# Substitutions in a minibinder against a Bacillota acetyltransferase

Our target is an acetyltransferase from Bacillota.

Target sequence: MQLKPYEDKYKNQVIALILYLQNYDNKVDLSLEEQPDMNAIPRYYFETGGNFWIVVNDEDLVVGTIGFLVKGKTGVLKKFFVHPDYRGRDKGVSTPLYDKLIETAKEKELDAIVLDTPANCHAAHRFYEKKGFVRIEKDDLPVQYDYPDRDSLLFLLEL

Starting binder: MKTAKELQIEYLQLVLKFLSKVKDPEEREAYAEKFYKWYKIMKRKGTVEESEKIIEKLKEEIRKYEQ

Predicted complex (target, then binder):
Amino acid sequence: MQLKPYEDKYKNQVIALILYLQNYDNKVDLSLEEQPDMNAIPRYYFETGGNFWIVVNDEDLVVGTIGFLVKGKTGVLKKFFVHPDYRGRDKGVSTPLYDKLIETAKEKELDAIVLDTPANCHAAHRFYEKKGFVRIEKDDLPVQYDYPDRDSLLFLLEL
Amino acid sequence: MKTAKELQIEYLQLVLKFLSKVKDPEEREAYAEKFYKWYKIMKRKGTVEESEKIIEKLKEEIRKYEQ
Repeated sequence: MQLKPYEDKYKNQVIALILYLQNYDNKVDLSLEEQPDMNAIPRYYFETGGNFWIVVNDEDLVVGTIGFLVKGKTGVLKKFFVHPDYRGRDKGVSTPLYDKLIETAKEKELDAIVLDTPANCHAAHRFYEKKGFVRIEKDDLPVQYDYPDRDSLLFLLEL
Repeated sequence: MKTAKELQIEYLQLVLKFLSKVKDPEEREAYAEKFYKWYKIMKRKGTVEESEKIIEKLKEEIRKYEQ
């Protein structure tokens, strides 16, 4: 397994993984047209001060993603998805991705990380709560950011 | 019996399974690009008949690869 920044040579694998997981695993009928960042990850994530990391296996297959936006002193965790065959078995995918985002946020001296996640994604809620995130309301957000509001919950981690 | 939406989800599941089996990274990315283009057609048409046709084309590609 290798954690590394996204490169455009993985674009179509990343798109396929995220679309499947959004439509099948998570809840909502999200189209690629509703997510213009997916076709322009360098522009939306890297050129704005963030990052987008992937995990590839020994065959260079994309098995995990995490996106990171920076807005002032707040980081935004986005697009955190793990291939179904690489979850819940100590595969070393989700934790390295998460830790890389947190490490980078601390190196940038950010004050907090925020995220949105659908209310029906109970495993995601447990993961974030174990990491110290707390549920917040929209009025508690330190910054405004765009997310599909399909019955989403907001979480915050102070750094 | 299956709706067009259920077939679209089945298609994406088959794509992910197949991409896990393609060992050459450049070949895998080429397949992913082709199958993403077919997915867009499937979504745009939105019919059971077109979705079934595209799923069969995917299954033919898988069979060809496994030979």

Every structure and outcome here is computed rather than measured, so statements about binding are a model's predictions.

## R to H at position 28

We begin in the binder's second helix, where R28 rests against target Q13 and L61 and hydrogen-bonds to the backbone of target E59 and D60. With histidine there, we get a far poorer predicted binder, and we keep the starting sequence. The model cannot place this candidate reliably. Histidine is shorter and mostly uncharged, so it probably cannot reproduce arginine's hold on that loop.

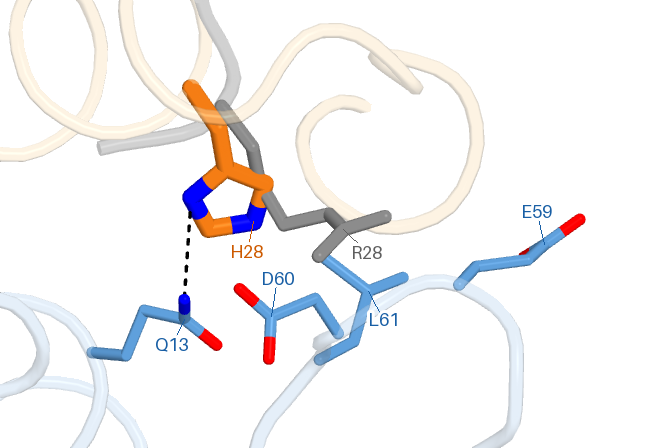
R to H at position 28 near target Q13, E59, D60 and L61, with the old side chain gray, the new one orange and target residues blue. Throughout, dashed lines are the polar contacts of just the one model drawn; only those that persist from model to model count as bonds in the text.

## L to I at position 12, L to P at 16, E to Q at 29

In the first helix, L12 and L16 both lean on target Y20, and L16 also meets L17. E29, in the second helix, touches target K9 and Y10 and hydrogen-bonds to N12. The candidate ranks far lower, with no dependable binding geometry. Proline in mid-helix is a natural suspect because it interrupts backbone hydrogen bonding, but we cannot separate the three substitutions.

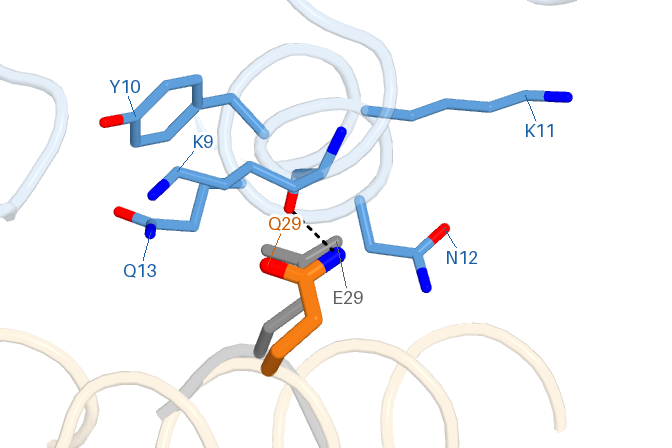
E to Q at position 29, with target K9, Y10, N12 and Q13.

## I to L at position 9, L to F at 16, A to S at 32

Binder I9 touches target Y24, L16 lies against target L17 and Y20, and A32 sits by target N12. Together, the substitutions are predicted to be deleterious, and the binder's placement becomes uncertain. Positions 9 and 16 remain hydrophobic, so shape may matter there, although the polar serine could also be responsible.

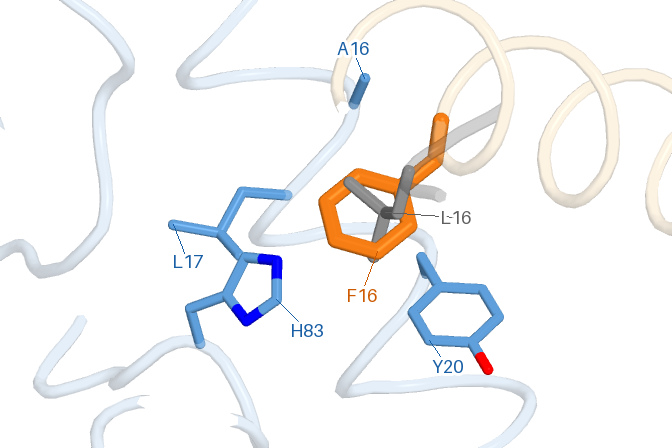
L to F at position 16, with target A16, L17, Y20 and H83.

## K to G at position 5, P to A at 25, A to R at 32

Binder K5 forms a salt bridge with target D29, P25 touches target D60, and A32 adjoins target N12. This candidate ranks lower. Without a trustworthy complex we can only infer why: glycine gives up the charge pairing and may loosen the helix, while arginine may crowd the target's surface.

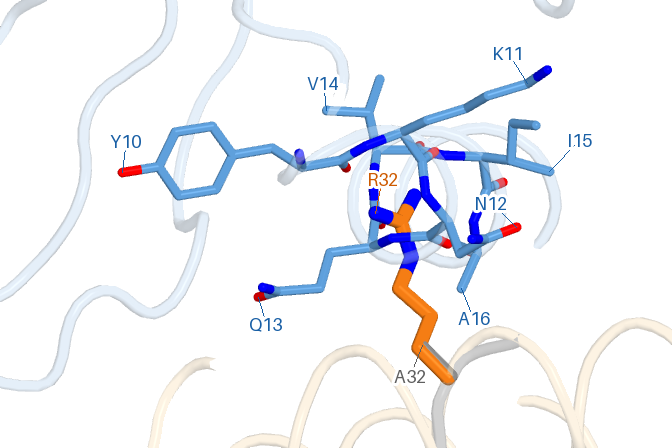
A to R at position 32, laid onto the parent's pose, with target N12, Q13, I15 and A16.

## L to V at position 12, L to R at 16, K to R at 43

We return to the binder leucines against target Y20, along with K43, which pairs with target D29. The combination is expected to reduce affinity sharply, and no clear docking emerges. Position 43 keeps its charge, so likelier causes are the shorter valine and the charged arginine facing target L17 and Y20.

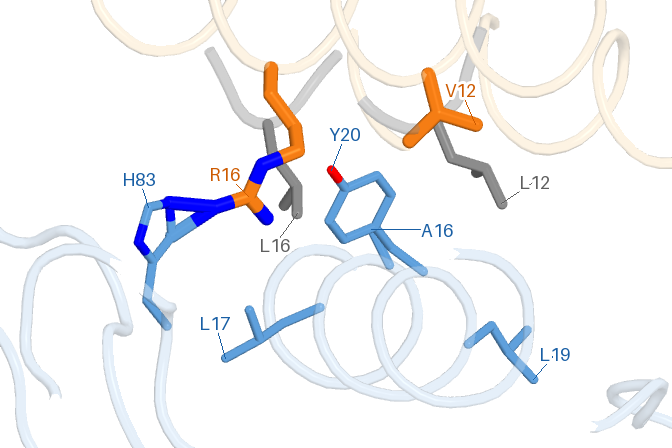
L to R at position 16 and L to V at 12, with target L17, L19 and Y20.

## Y to R at position 39

Binder Y39, in the second helix, lies against target L19. Its replacement is predicted to be deleterious, and the model loses confidence in the complex. An aromatic ring presumably covers that leucine better than a flexible, charged side chain does.

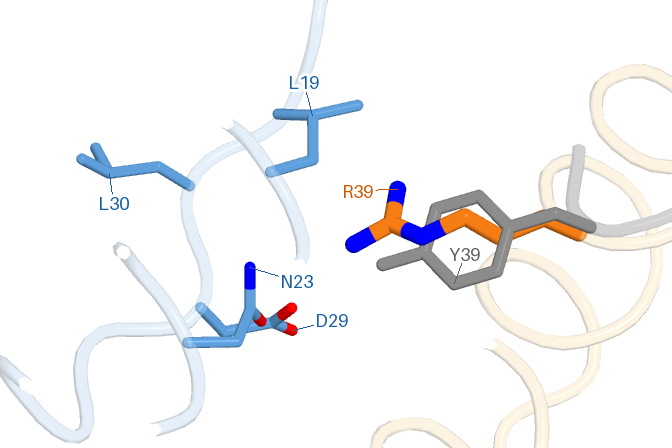
Y to R at position 39, with target L19, N23, D29 and L30.

## L to A at position 16, A to I at 32, Y to D at 36

Binder L16 contacts target L17 and Y20, A32 contacts target N12, and Y36 covers target I15, L19 and L32. The result is a much poorer predicted binder with no settled position. Plausibly, both helices lose hydrophobic contact at once, and aspartate brings a charge to a nonpolar patch.

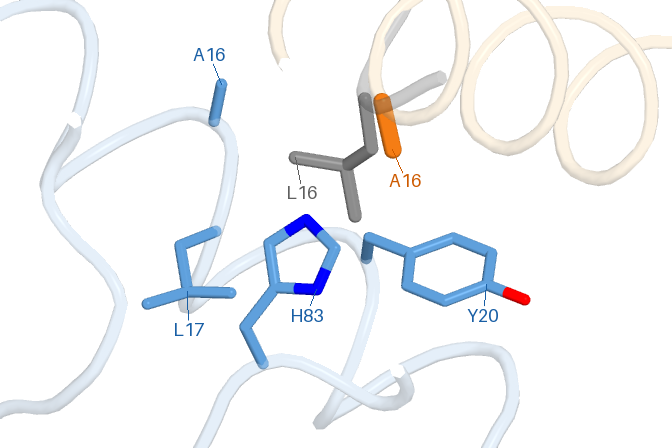
L to A at position 16, laid onto the parent's pose, with target A16, L17, Y20 and H83.

## Q to R at position 8

Q8, in the binder's first helix, has no consistent contact with the target. Arginine here is expected to enhance affinity, and this candidate becomes the parent sequence. R8 forms a salt bridge with target D29, while binder K5 loses its own. So one partner replaces another, perhaps because arginine reaches the carboxylate more comfortably from position 8.

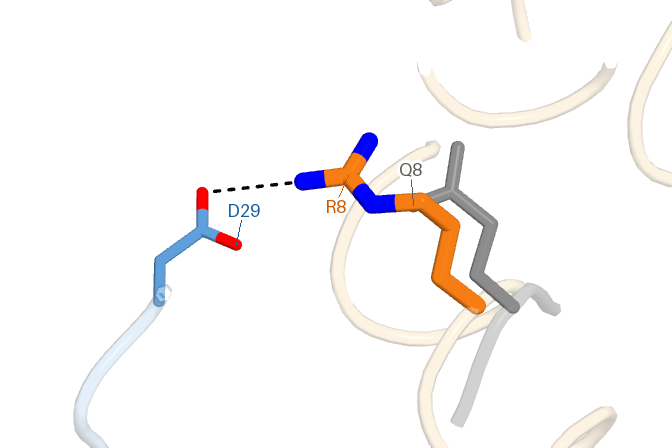
Q to R at position 8, with target D29.

## K to W at position 5

Binder K5 now simply rests against target D29. With tryptophan in its place, the candidate ranks lower, and the parent sequence stays. Yet W5 hydrogen-bonds to target N23 and spreads over K27, V28 and D29. These added contacts do not explain the decline.

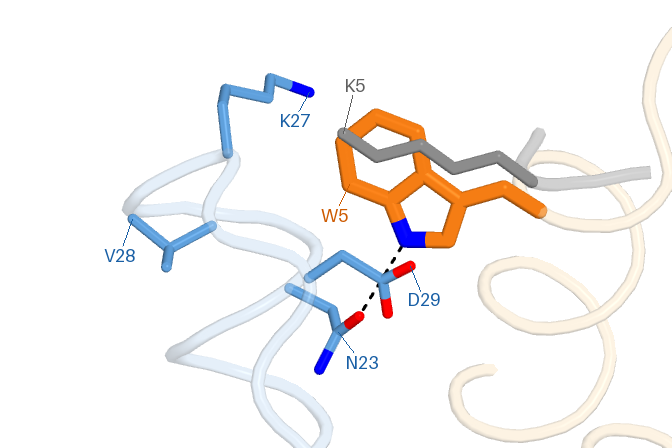
K to W at position 5, with target N23, K27, V28 and D29.

## A to I at position 32, Y to A at 36

These residues lie a turn apart on the binder, A32 by target N12 and Y36 over target I15, L19 and L32. The modelled interface deteriorates severely, leaving no credible arrangement. Alanine probably uncovers the hydrophobic patch, and isoleucine, branched near the backbone, may fit poorly as well.

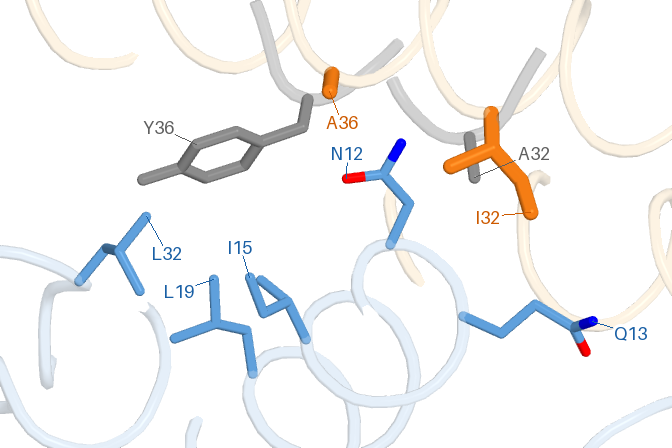
A to I at position 32 and Y to A at 36, with target N12, Q13, I15, L19 and L32.

## K to W at position 5, A to L at 32, K to R at 43

Binder K5 touches target D29, and A32 touches target N12. K43 pairs with target D29 and hydrogen-bonds to the backbone of L30. This is a better predicted binder, so all three substitutions enter the parent sequence.

W5 makes the same contacts as before. Binder L32 reaches target Q13 as well as N12, and R43 keeps the salt bridge and touches target S31, though the bond to L30 goes. Elsewhere, binder Q13 gains a hydrogen bond to target Y20, and binder L16 trades target H83 for A16. Binder P25 leaves target D60, and R28 leaves target Q13. Because tryptophan alone ranked lower, the gain presumably depends on one or both of its companions.

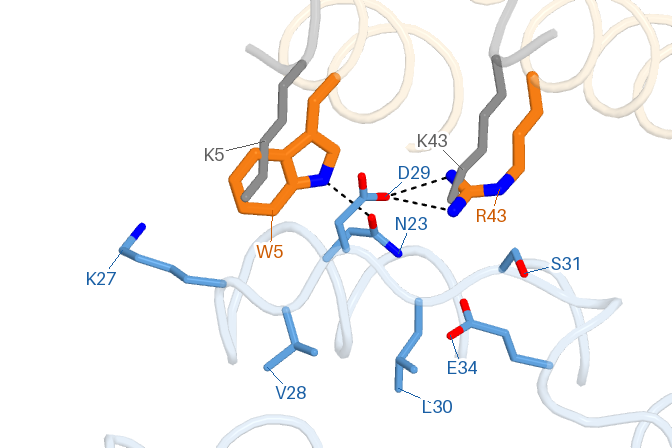
K to R at position 43 and K to W at 5, with target N23, K27, V28, D29 and S31.

## I to V at position 9

Binder I9 now meets target Y20, N23 and Y24. Trimming it is predicted to be neutral, and we retain isoleucine. Valine keeps N23 and Y24 but loses Y20, which suggests that this particular contact is dispensable.

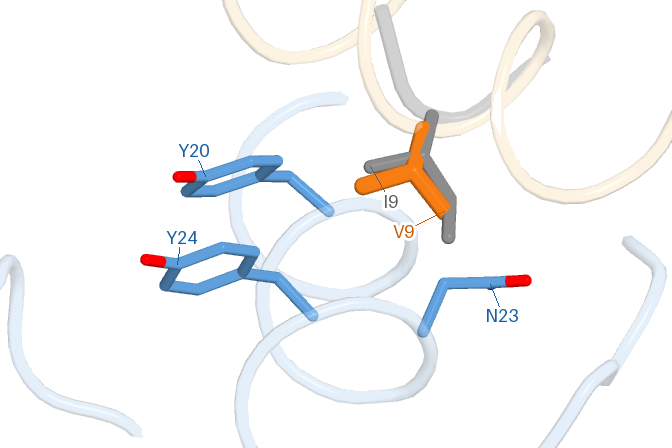
I to V at position 9, with target Y20, N23 and Y24.

## W to R at position 5, R to Q at 8, Y to R at 36

Binder W5 bonds to target N23 and covers the loop from K27 to D29, R8 pairs with D29, and Y36 touches target I15. The candidate ranks far lower and cannot be positioned with confidence. It undoes the helpful arginine at position 8 and swaps both aromatic rings for charges, any of which could contribute.

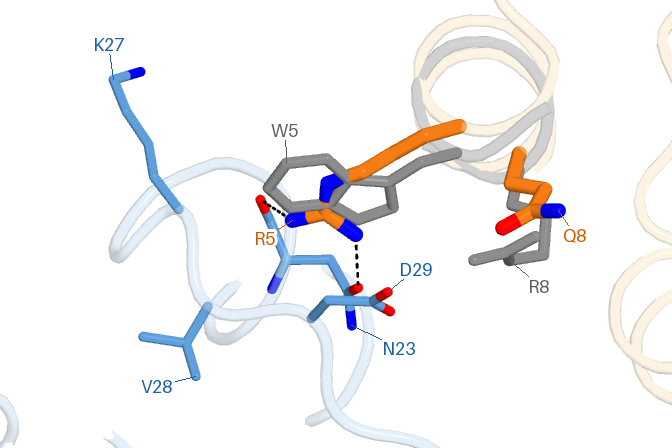
W to R at position 5 and R to Q at 8, with target N23, K27, V28 and D29.

## S to P at position 20, Y to L at 36

Binder S20, near the end of the first helix, only grazes target E59 and L61, while Y36 rests on target I15. The modelled interface improves greatly, and we carry both substitutions forward. P20 settles against target L61, and L36 contacts target N12, I15 and A16. Leucine may fit this helical surface more closely than tyrosine, and proline may be tolerated because its helix is ending. Neither is tested alone, so the credit belongs to the pair.

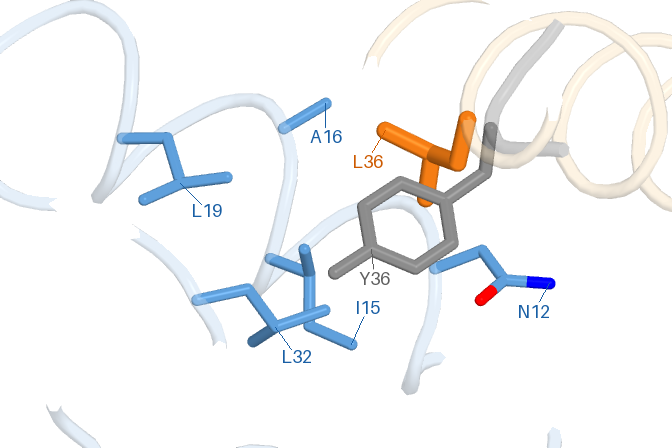
Y to L at position 36, with target N12, I15, A16, L19 and L32.

## L to K at position 32, L to A at 36, K to R at 40

Binder L32 and L36 together cover target N12, Q13, I15 and A16, and K40 forms a salt bridge with target E33. These substitutions are expected to reduce affinity greatly, and the docking is unresolved. Position 40 stays positive, so losing the leucines is the likelier explanation.

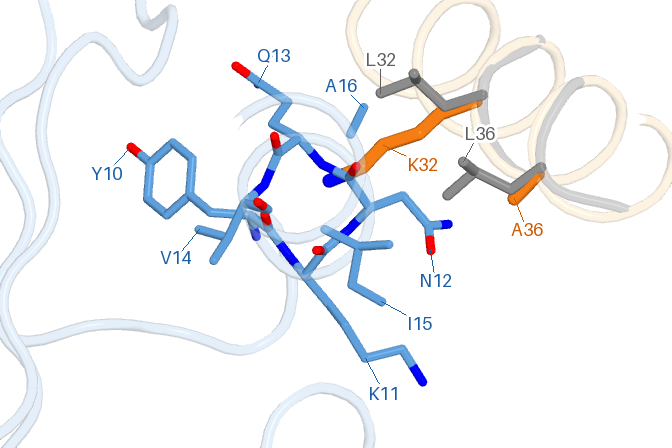
L to K at position 32 and L to A at 36, laid onto the parent's pose, with target N12, Q13, I15 and A16.

## Q to M at position 13, L to M at 19

Binder Q13 lies against target Y20 and hydrogen-bonds to it, while binder L19 just brushes target L61. The candidate ranks about level with the parent sequence, which we keep. M13 still touches Y20 without the hydrogen bond, and M19 remains marginal. That bond appears to be optional.

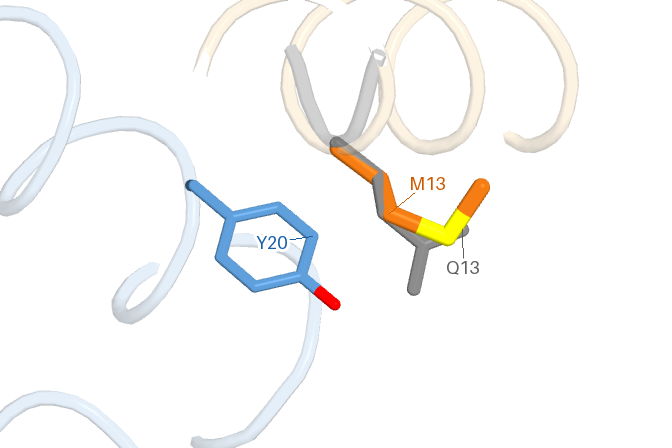
Q to M at position 13, with target Y20.

## Q to H at position 13, P to A at 20, R to W at 28

Binder Q13 bonds to target Y20, P20 and R28 both touch target L61, and R28 also holds the backbone of E59 and D60. We get a far poorer predicted binder, which docks differently. H13 only skims target H83, A20 meets target Q13, and W28 lies on target N12 and I15. Losing arginine's backbone bonds may release the original arrangement, consistent with our histidine result at position 28, though the other substitutions could share the blame.

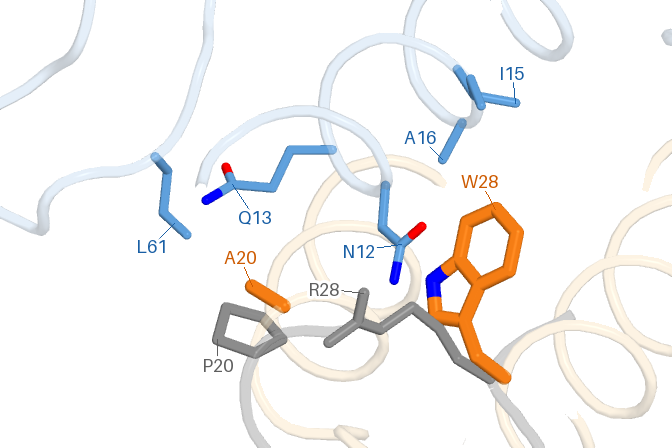
R to W at position 28 and P to A at 20, with the old binder laid onto the new pose and target N12, Q13, I15, A16 and L61 drawn.

## What this target wants from a binder

The best design carries W5, R8, P20, L32, L36 and R43. It ranks far higher than the start, with a confidently predicted interface.

Final binder: MKTAWELRIEYLQLVLKFLPKVKDPEEREAYLEKFLKWYKIMRRKGTVEESEKIIEKLKEEIRKYEQ

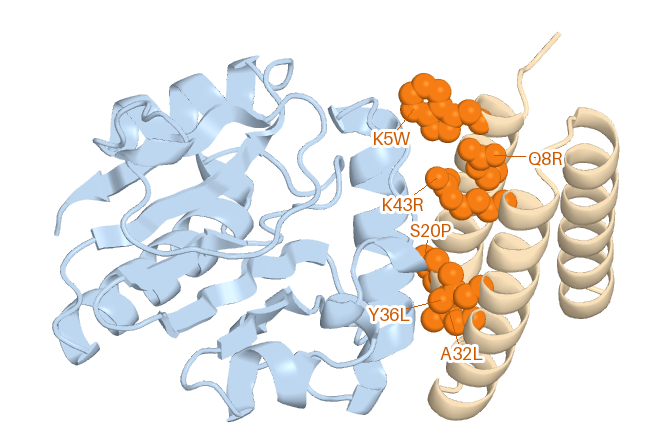
The whole final complex, with the target pale blue, the binder pale orange and side chains that differ from the start as orange spheres.

The predictions favor hydrophobic side chains along the target helix that runs from N12 to Y24. Binder I9, L12 and L16 gather around target Y20, binder L32 and L36 cover the stretch from target N12 to A16, and binder Y39 covers target L19. Nearby, binder E29 hydrogen-bonds to target N12, and P20 rests on target L61.

Around that core, the predictions favor positive side chains: binder R8 and R43 at target D29, K40 at target E33, K23 at target E59, and R28 at the backbone of target E59 and D60. Single substitutions support R8, R28 and Y39 directly, whereas the other adopted residues are supported only in combination, and W5 alone is predicted to be deleterious. Binder positions 9, 13 and 19 show some latitude.

What the predictions advise against is replacing R28, putting proline in mid-helix, or bringing charged or very small side chains to binder positions 16, 32 and 36, although most of that evidence comes from grouped substitutions. At position 39, they favor keeping the aromatic ring over introducing a charge.